# Mutating an antibody against the LRP11 PKD domain

The target was the PKD domain of mouse low-density lipoprotein receptor-related protein 11.

Target sequence: PVSKAGKDVVLHLPTDGVVLDGRESSDDHAIVLYEWTLQQGDPSSVDMKVPQPGTLRLSRLKEGAYIFQLTVTDSVGQRSSDNVSVTVLPRPYST

Starting antibody Fv, numbered sequentially along each chain: VH: QVQLVQSGAEVKKPGASVKVSCKAFGYTFTEYLNHWVRQAPGQGLEWVGWIELYDGIINYAQKFQGRVTMTRDTSISTAYMELSRLRSDDTAVYYCARRDYTIPGMDIWGQGTMVTVSS VL: DIQMTQSPSSVSASVGDRVTIACRASESIERSLNWYQQRPGKAPQLLIYAANRLESGVPSRFSGSGSGTDFTLTINSLQPEDFATYYCQQYIGLSPTFGGGTKLEIK

Backbone model:
């Protein structure tokens, strides 16, 4: 399988949510399991929901940097992982 | 509040089938995997299989392949496990448990359903 | 299937003791290991996931470590409510498997 977690995301507060879409992941044996894990960032500073397999809804993100990993597993048990970063910046202002 | 409630205890004869239900409360049923795990009296935990609740994809332990069927009814947030051709060593407590796609453990377990197979 | 071997099968300890339970996988599972606590007559409860991450609400006296094939669960300052059986469980693929369990008896 080939995991595709999507493109890196940059958000500016007050925008604090995004949906990551890993459904472009591919394999010769069909993907039967999608798993999302937080690799870097404070787990208490984000809400994570999976509304359907292969997607990840993030909400209530705080300023900072996060790395999420999508691991996909096919019907014969082969696995692949891909990372995506989500960077949340404060609202820009004039100096 | 977040819980899984299983059907009541069953007593069966060898060769029969049993169907255990597992109803979810307090969360969106289709956002999780549902696992089934059994425990014979005085013994450890044994994984039976899982069902992906959004699409219905199943994966069974090899030991149970051909005897177990896992289904769900999303309209009533209920998962089912049916085990056929029962024998005495199938006597166990059968648990359902949910697994989050983001926290890779079984974080909510049902209360268990005792299935007794005796002649 | 990946075999999970726990040791010891049982241990007796006193309140306040430090207890360490081992779990070994038959092949590398990276950090894909969970620990469960099962009190007598109750369903199992998730304690630790990803080898060393505490589940919400789990006391800080519990800790996990290890990667690859060798893993440990440590309970610092044992409490009476910690009397239970503990299971490790791998999840590195489609078919999770459990260790045989370790029964912790409190004197």
């Amino acid at each position: 399988p080939v995991s595709k977690a999507g493109k890196d995301v940059v958000l500016h507060l007050p925008t604090d949510g995004v949906v990551l879409d890993g459904r472009e992941s591919s394999d010769d044996h069909a993907i039967v399991l999608y798993e999302w894990t937080l690799q870097q960032g404070d787990p208490s500073s984000v809400d994570m929901k999976v509304p359907q397999p292969g997607t990840l809804r993030l909400s209530r993100l705080k300023e900072g940097a996060y790395i999420f990993q999508l691991t996909v597993t096919d019907s014969v048990g082969q696995r692949s992982s891909d990372n995506v970063s989500v960077t949340v910046l404060p609202r820009p202002y004039s100096t | 509040q977040v819980q899984l409630v299983q059907s009541g205890a069953e007593v069966k004869k060898p060769g029969a089938s049993v169907k255990v239900s597992c109803k979810a409360f307090g969360y969106t049923f289709t956002e999780y995997l549902n696992h089934w795990v059994r425990q014979a009296p005085g013994q450890g935990l044994e994984w039976v299989g899982w069902i992906e609740l959004y699409d219905g994809i199943i994966n069974y332990a090899q030991k149970f392949q051909g005897r177990v069927t896992m289904t769900r009814d999303t309209s009533i947030s209920t998962a089912y496990m049916e085990l056929s051709r029962l024998r005495s060593d199938d006597t166990a407590v059968y648990y359902c448990a949910r697994r989050d796609y983001t926290i890779p453990g079984m974080d909510i377990w049902g209360q268990g359903t005792m299935v007794t197979v005796s002649s | 299937d990946i075999q999970m071997t726990q040791s010891p099968s049982s241990v007796s300890a006193s309140v306040g003791d430090r207890v360490t339970i081992a779990c070994r996988a038959s092949e590398s599972i990276e950090r894909s290991l969970n620990w469960y606590q099962q009190r007598p007559g109750k369903a199992p409860q998730l304690l630790i996931y990803a080898a060393n991450r505490l589940e919400s609400g789990v006391p800080s006296r519990f800790s996990g470590s290890g990667s690859g094939t060798d893993f440990t669960l440590t309970i610092n300052s044992l409490q009476p409510e910690d009397f239970a059986t503990y299971y490790c469980q791998q999840y590195i693929g489609l078919s999770p498997t459990f260790g045989g369990g370790t029964k912790l008896e409190i004197k």

Every structure and binding effect here came from computation, not from experiment.

## Round 1: heavy Y54L/Y101L

Heavy Y54L/Y101L was predicted to weaken binding, so the starting design remained our reference, the best so far. In CDR-H2, Leu54 still lay against target Gln52 and Pro53. In CDR-H3, Leu101 kept its backbone hydrogen bond with target Trp36 and its contact with Val50, but lost target Leu33. Perhaps leucine covered less surface than a ring, though either mutation could have been responsible.

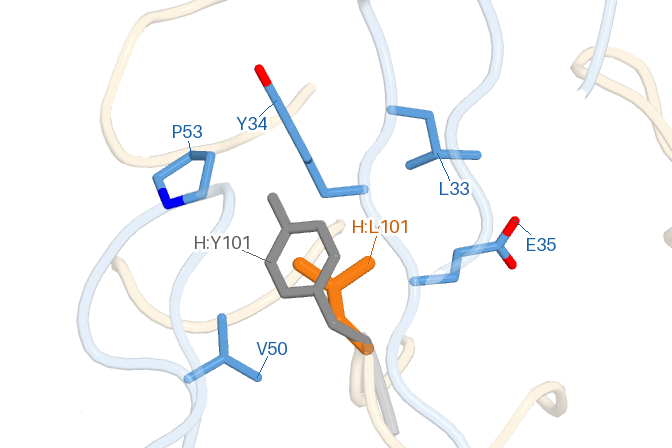
Heavy Y101L, with the old side chain gray, the new one orange, and target Leu33, Tyr34, Glu35, Val50 and Pro53 blue. Dashes in these pictures mark polar contacts in a single prediction; only those that persist from model to model count as bonds in the text.

## Round 2: heavy T102Y

Heavy T102Y came out far behind in the prediction. This CDR-H3 threonine had rested against target Met48, whereas the tyrosine design could not be placed reliably. The ring may have been too bulky, but the uncertain structure could not establish that.

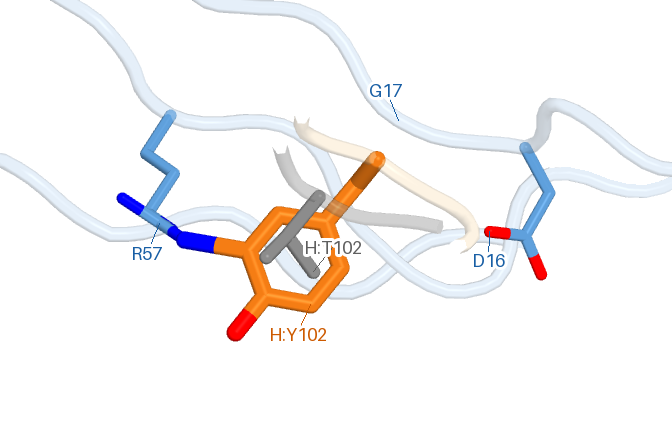
Heavy T102Y, with the old binder laid onto the new pose, and target Asp16, Gly17 and Arg57.

## Round 3: heavy L33W/R99H

With heavy L33W/R99H, predicted binding was greatly reduced. Arg99 in CDR-H3 had formed a salt bridge with target Glu35, while histidine, shorter and mostly uncharged, found no lasting partner. Trp33 in CDR-H1 still met target Leu33, but light Leu94 no longer did. A new salt bridge from heavy Glu31 to target Arg57 did not compensate. Losing Arg99 was a plausible cause, although it was never changed alone.

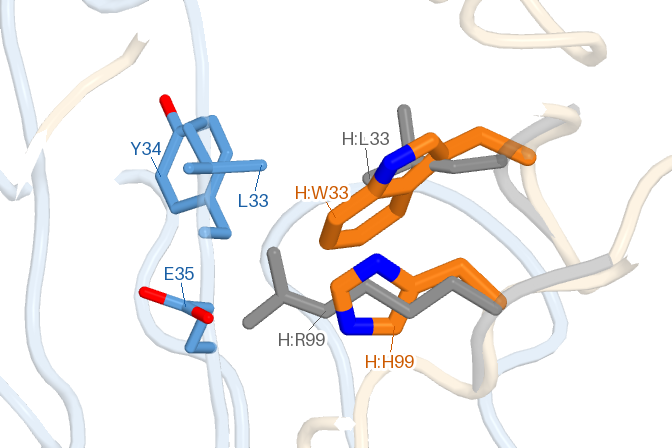
Heavy L33W/R99H with target Leu33, Tyr34 and Glu35.

## Round 4: heavy Y101F / light I92L

Heavy Y101F / light I92L left predicted binding essentially unchanged. Phe101 preserved the contacts with target Leu33, Val50 and Trp36, suggesting that the tyrosine hydroxyl was dispensable. In CDR-L3, position 92 traded a backbone hydrogen bond to target Arg79 for packing against it.

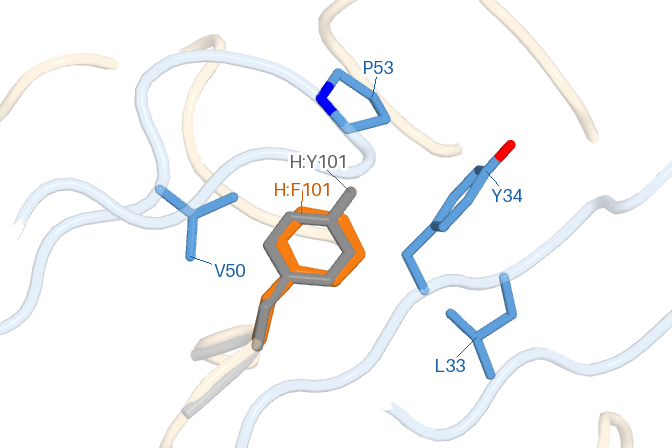
Heavy Y101F with target Leu33, Tyr34, Val50 and Pro53.

## Round 5: heavy E52W/Y54F

Heavy E52W/Y54F underperformed badly in silico. In CDR-H2, Glu52 had only grazed target Pro53, while Tyr54 had leaned on Gln52 and Pro53. No dependable binding arrangement emerged afterward, so contacts could not tell us which mutation mattered.

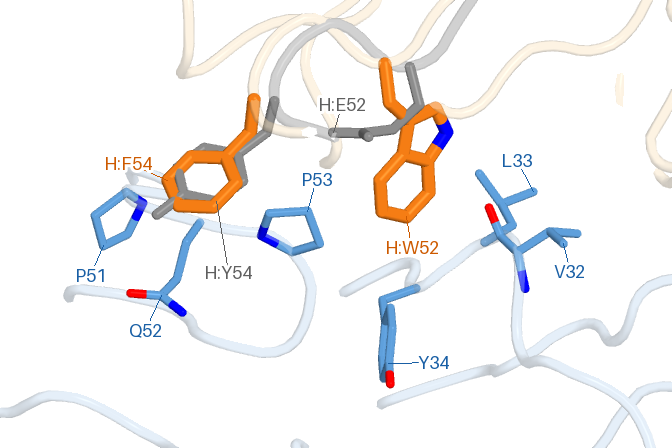
Heavy E52W/Y54F with target Val32, Leu33, Tyr34, Pro51, Gln52 and Pro53.

## Round 6: heavy Y101F / light S32R

Heavy Y101F / light S32R came out slightly ahead in the prediction, and both mutations entered the reference. Phe101 again kept the tyrosine's contacts. Ser32 in CDR-L1 had lacked a stable partner, but the long, positive arginine reached target Glu35 and formed a salt bridge. Given round 4, that bridge seemed the likelier source of the gain, though it was not tested alone.

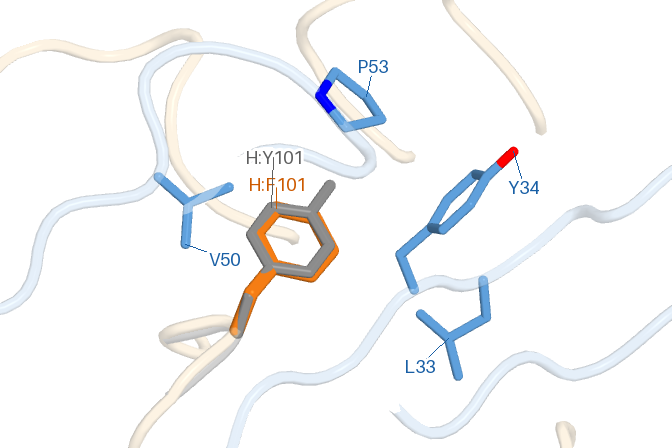
Heavy Y101F beside target Leu33, Tyr34, Val50 and Pro53.

## Round 7: heavy F101Y / light E30D

Heavy F101Y / light E30D ran level with the reference in silico and was not kept. Tyr101 made the same contacts as phenylalanine. In CDR-L1, the shorter Asp30 lost the salt bridge from Glu30 to target Arg79. Either that bridge mattered little, or other shifts offset it, such as a new hydrogen bond from light Arg32 to target Thr71.

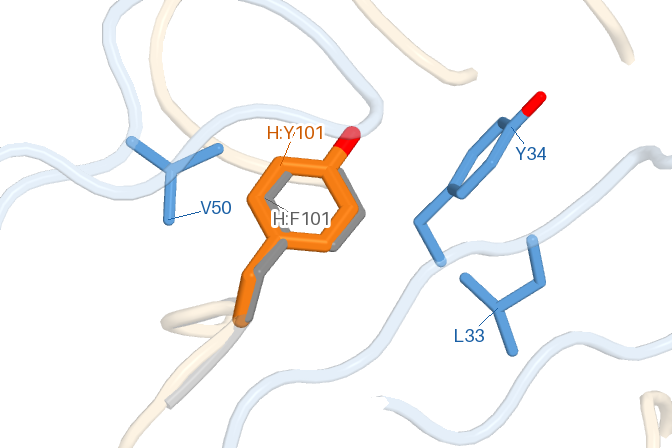
Heavy F101Y with target Leu33, Tyr34 and Val50.

## Round 8: heavy T102M

Predicted binding was about the same with heavy T102M. Methionine kept the contact with target Met48 and also reached the hydrophobic Trp36 and Leu56, while heavy Leu33 slipped off target Leu33. A long, flexible side chain apparently fitted here, but its added contacts brought no net benefit, and threonine stayed.

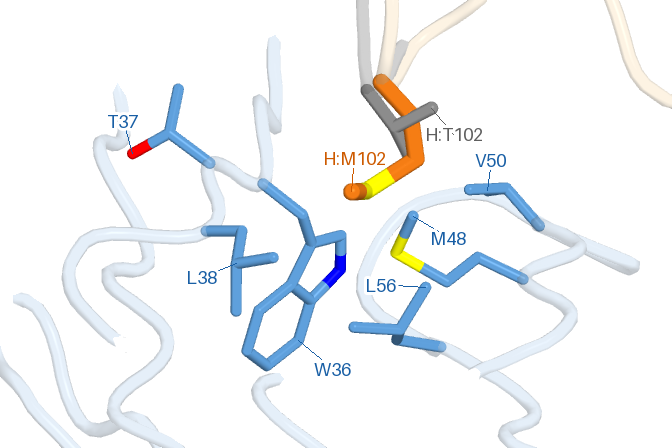
Heavy T102M with target Trp36, Thr37, Leu38, Met48, Val50 and Leu56.

## Round 9: heavy E52N

Heavy E52N made no appreciable difference to predicted binding and was set aside. Asparagine, like glutamate, merely brushed target Pro53, so the charge seemed unimportant. Elsewhere, light Arg32 gained a hydrogen bond to target Thr71, light Arg53 bonded to the target Leu38 backbone, and heavy Leu33 lost its contact.

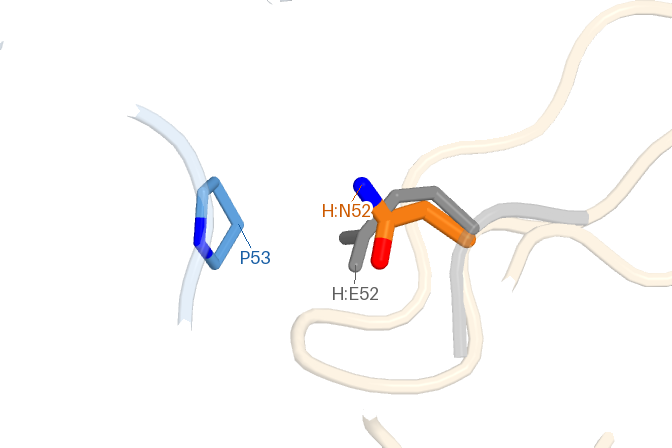
Heavy E52N with target Pro53.

## Round 10: heavy E52N / light Y91S

Heavy E52N / light Y91S slightly outperformed the reference in silico, and both mutations were carried forward. Asn52 still only skimmed target Pro53. In CDR-L3, Tyr91 had made no consistent contact, and Ser91 just reached target Glu35. Light Arg32 gained a hydrogen bond to target Thr71, and light Leu94 met target Gly77. Because E52N alone had been neutral, the gain pointed to Y91S or the combination. The smaller residue may have let its neighbors settle.

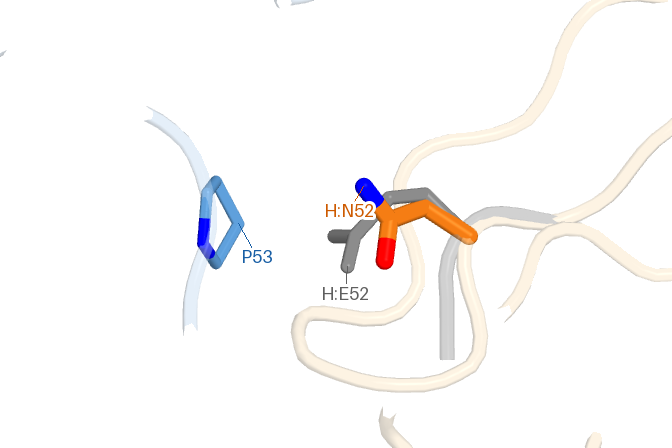
Heavy E52N beside target Pro53.

## Round 11: light R31K/I92L

Light R31K/I92L left predicted binding unchanged, and the reference stood. Neither arginine nor lysine at CDR-L1 position 31 engaged the target consistently, and Leu92 lay against target Arg79 as isoleucine had. Both swaps conserved the local chemistry.

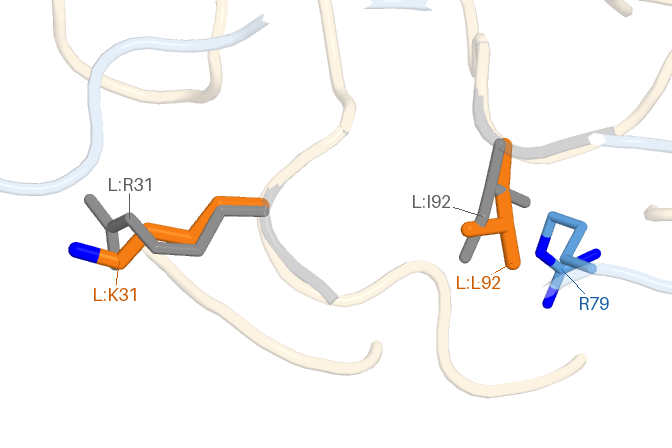
Light R31K/I92L with target Arg79.

## Round 12: light E30F/S91H

Light E30F/S91H was predicted to weaken binding. Phe30 lost glutamate's faint contact with target Arg79, while His91, like serine, hardly reached target Glu35. Contacts with target Thr37 and Leu38 appeared elsewhere, but light Leu94 left target Gly77. A ring at light position 91 may have undone the benefit of serine, though the mutations were not separated.

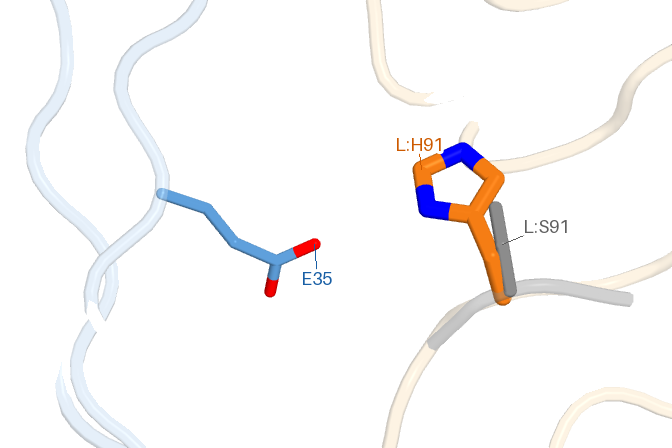
Light S91H with target Glu35.

## Round 13: light I92Q/L94W

Light I92Q/L94W came out behind in the prediction. Gln92 replaced packing against target Arg79 with a backbone hydrogen bond. Trp94, also in CDR-L3, spread onto target Asp74, Ser75 and Val76 but gave up the hydrophobic target Leu33. Meanwhile, light Arg32 ended up near target Arg79, positive against positive. The lost packing or that repulsion could have outweighed the wider footprint.

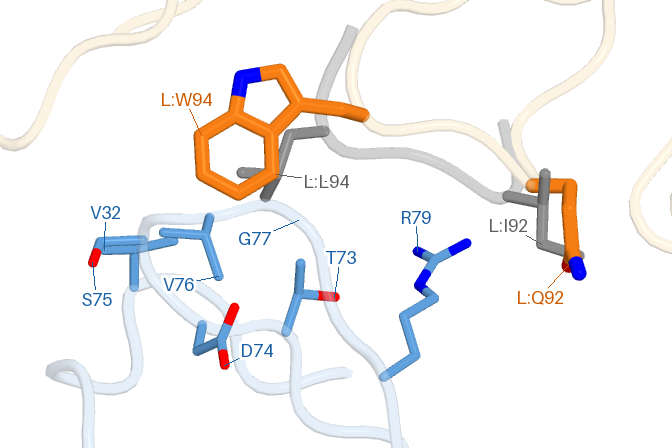
Light I92Q/L94W with target Val32, Thr73 through Gly77, and Arg79.

## Round 14: heavy T102F / light R53E

Predicted binding was reduced by heavy T102F / light R53E. Phe102 added target Trp36 and Val50 to its Met48 contact, while heavy Leu33 lost its hold. In CDR-L2, Arg53 had lightly touched target Leu38 and Pro43, and glutamate made no stable contact. Round 2 cast suspicion on the ring, but the charge reversal could also have been responsible.

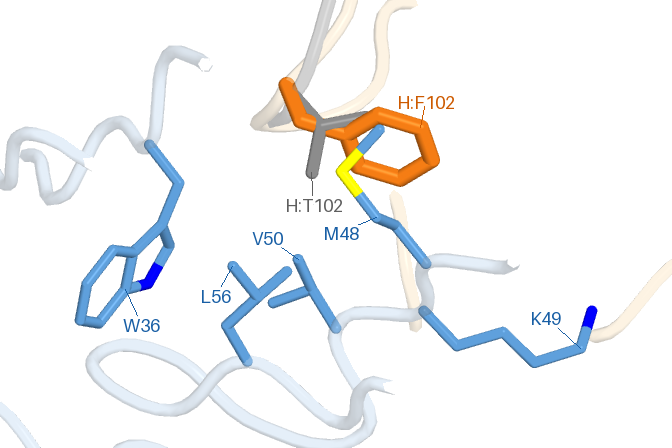
Heavy T102F with target Trp36, Met48, Lys49, Val50 and Leu56.

## Round 15: heavy P104L

Heavy P104L was predicted to strengthen binding and joined the reference. Pro104 in CDR-H3 had made no lasting contact, whereas leucine settled against Glu35 and Thr37 on a target strand. Light Arg53 also gained a hydrogen bond to the target Leu38 backbone. Leucine probably covered nonpolar parts of those side chains that proline could not reach, and removing proline may also have relaxed the loop.

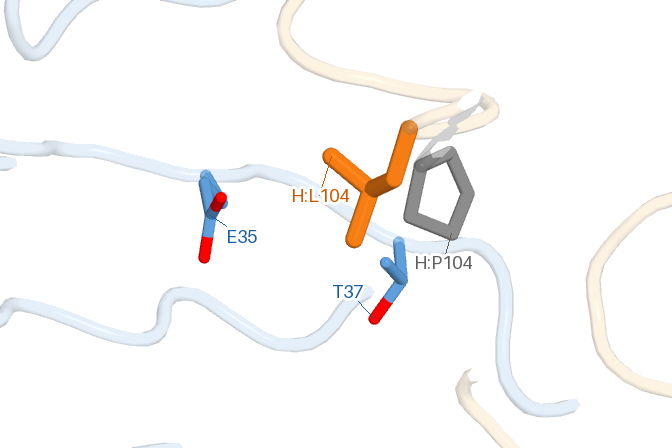
Heavy P104L with target Glu35 and Thr37.

## Round 16: heavy D55N / light I92L

Heavy D55N / light I92L roughly tied with the reference in the prediction and was not adopted. CDR-H2 position 55 stayed at the fringe of target Pro53, charged or not, and Leu92 maintained the contact with target Arg79.

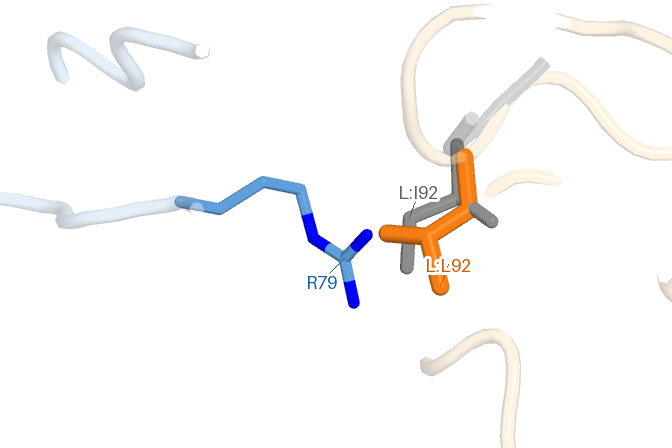
Light I92L with target Arg79.

## Round 17: heavy Y54D

Heavy Y54D underperformed in silico. Tyrosine had covered Gln52 and Pro53 in a target loop, while aspartate scarcely reached Pro53. Heavy Glu31 also lost target Pro51, and light Leu94 lost target Val32. Aromatic rings often stack well on proline, and a short, charged side chain was apparently a poor substitute.

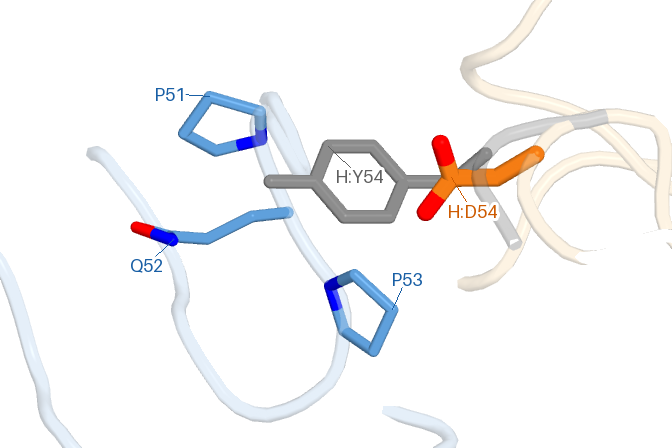
Heavy Y54D with target Pro51, Gln52 and Pro53.

## Round 18: light I92L

Light I92L on its own left predicted binding where it was. Both isomers rested against target Arg79, consistent with their similar size and nonpolar character. The reference kept isoleucine.

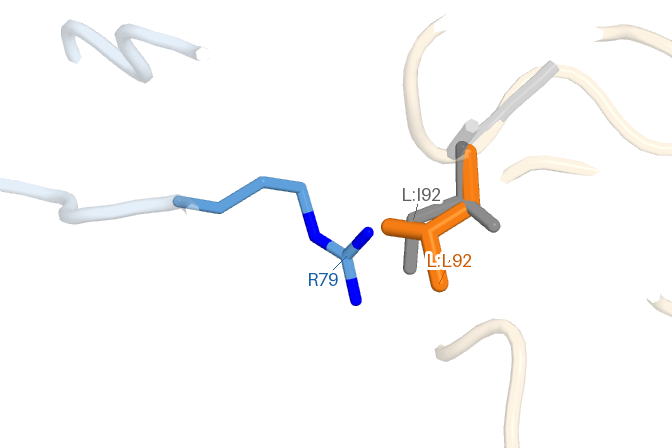
Light I92L beside target Arg79.

## Round 19: light I29V

With light I29V, predicted binding was essentially unchanged, and the mutation was dropped. Neither residue at this CDR-L1 position held on to the target. Heavy Leu33 and light Leu94 lost contact with target Leu33 and Gly77, respectively, at no evident cost.

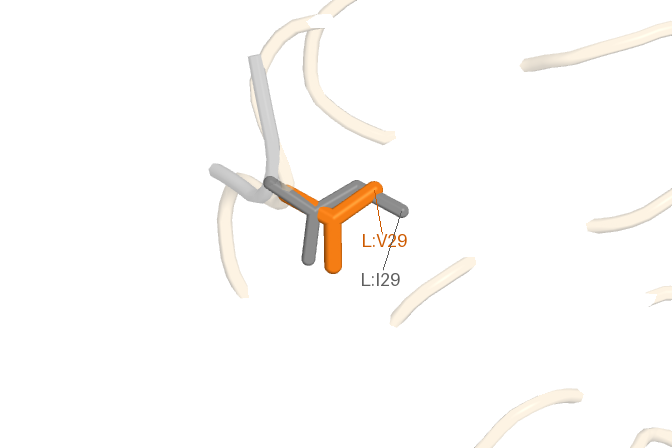
Light I29V, with no target residue close enough to be drawn.

## What this target wants from a binder

The best design was the reference from round 15, carrying heavy E52N/Y101F/P104L and light S32R/Y91S. It came out far ahead of the start in the prediction, with a confidently modelled interface.

Final design: VH: QVQLVQSGAEVKKPGASVKVSCKAFGYTFTEYLNHWVRQAPGQGLEWVGWINLYDGIINYAQKFQGRVTMTRDTSISTAYMELSRLRSDDTAVYYCARRDFTILGMDIWGQGTMVTVSS VL: DIQMTQSPSSVSASVGDRVTIACRASESIERRLNWYQQRPGKAPQLLIYAANRLESGVPSRFSGSGSGTDFTLTINSLQPEDFATYYCQQSIGLSPTFGGGTKLEIK

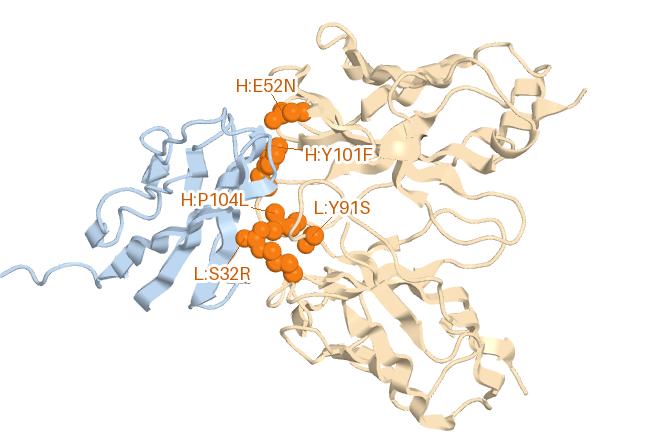
The whole final complex, with the target pale blue, the binder pale orange, and side chains that differ from the start as orange spheres.

The predictions favored a binder built around the target strand from Val32 to Leu38. Target Glu35 took positive partners, heavy Arg99 and light Arg32, while the nonpolar heavy Leu104 covered Glu35 and Thr37. Either phenylalanine or tyrosine suited heavy 101, spanning target Leu33 and Val50 while its backbone bonded to Trp36.

Around that center, the preferred designs had tyrosine at heavy 54 against target Gln52 and Pro53, leucine at light 94 against target Val32 and Leu33, isoleucine or leucine at light 92 against target Arg79, and a small serine at light 91. Heavy 102 accepted threonine or flexible methionine beside target Met48.

The predictions disfavored tyrosine at heavy 102 and aspartate at heavy 54. With less certainty, because the mutations came in pairs, they also argued against removing heavy Arg99, placing leucine at heavy 101 or phenylalanine at heavy 102, and putting tryptophan at heavy 33, heavy 52 or light 94. Touching more of the target did not by itself improve predicted binding.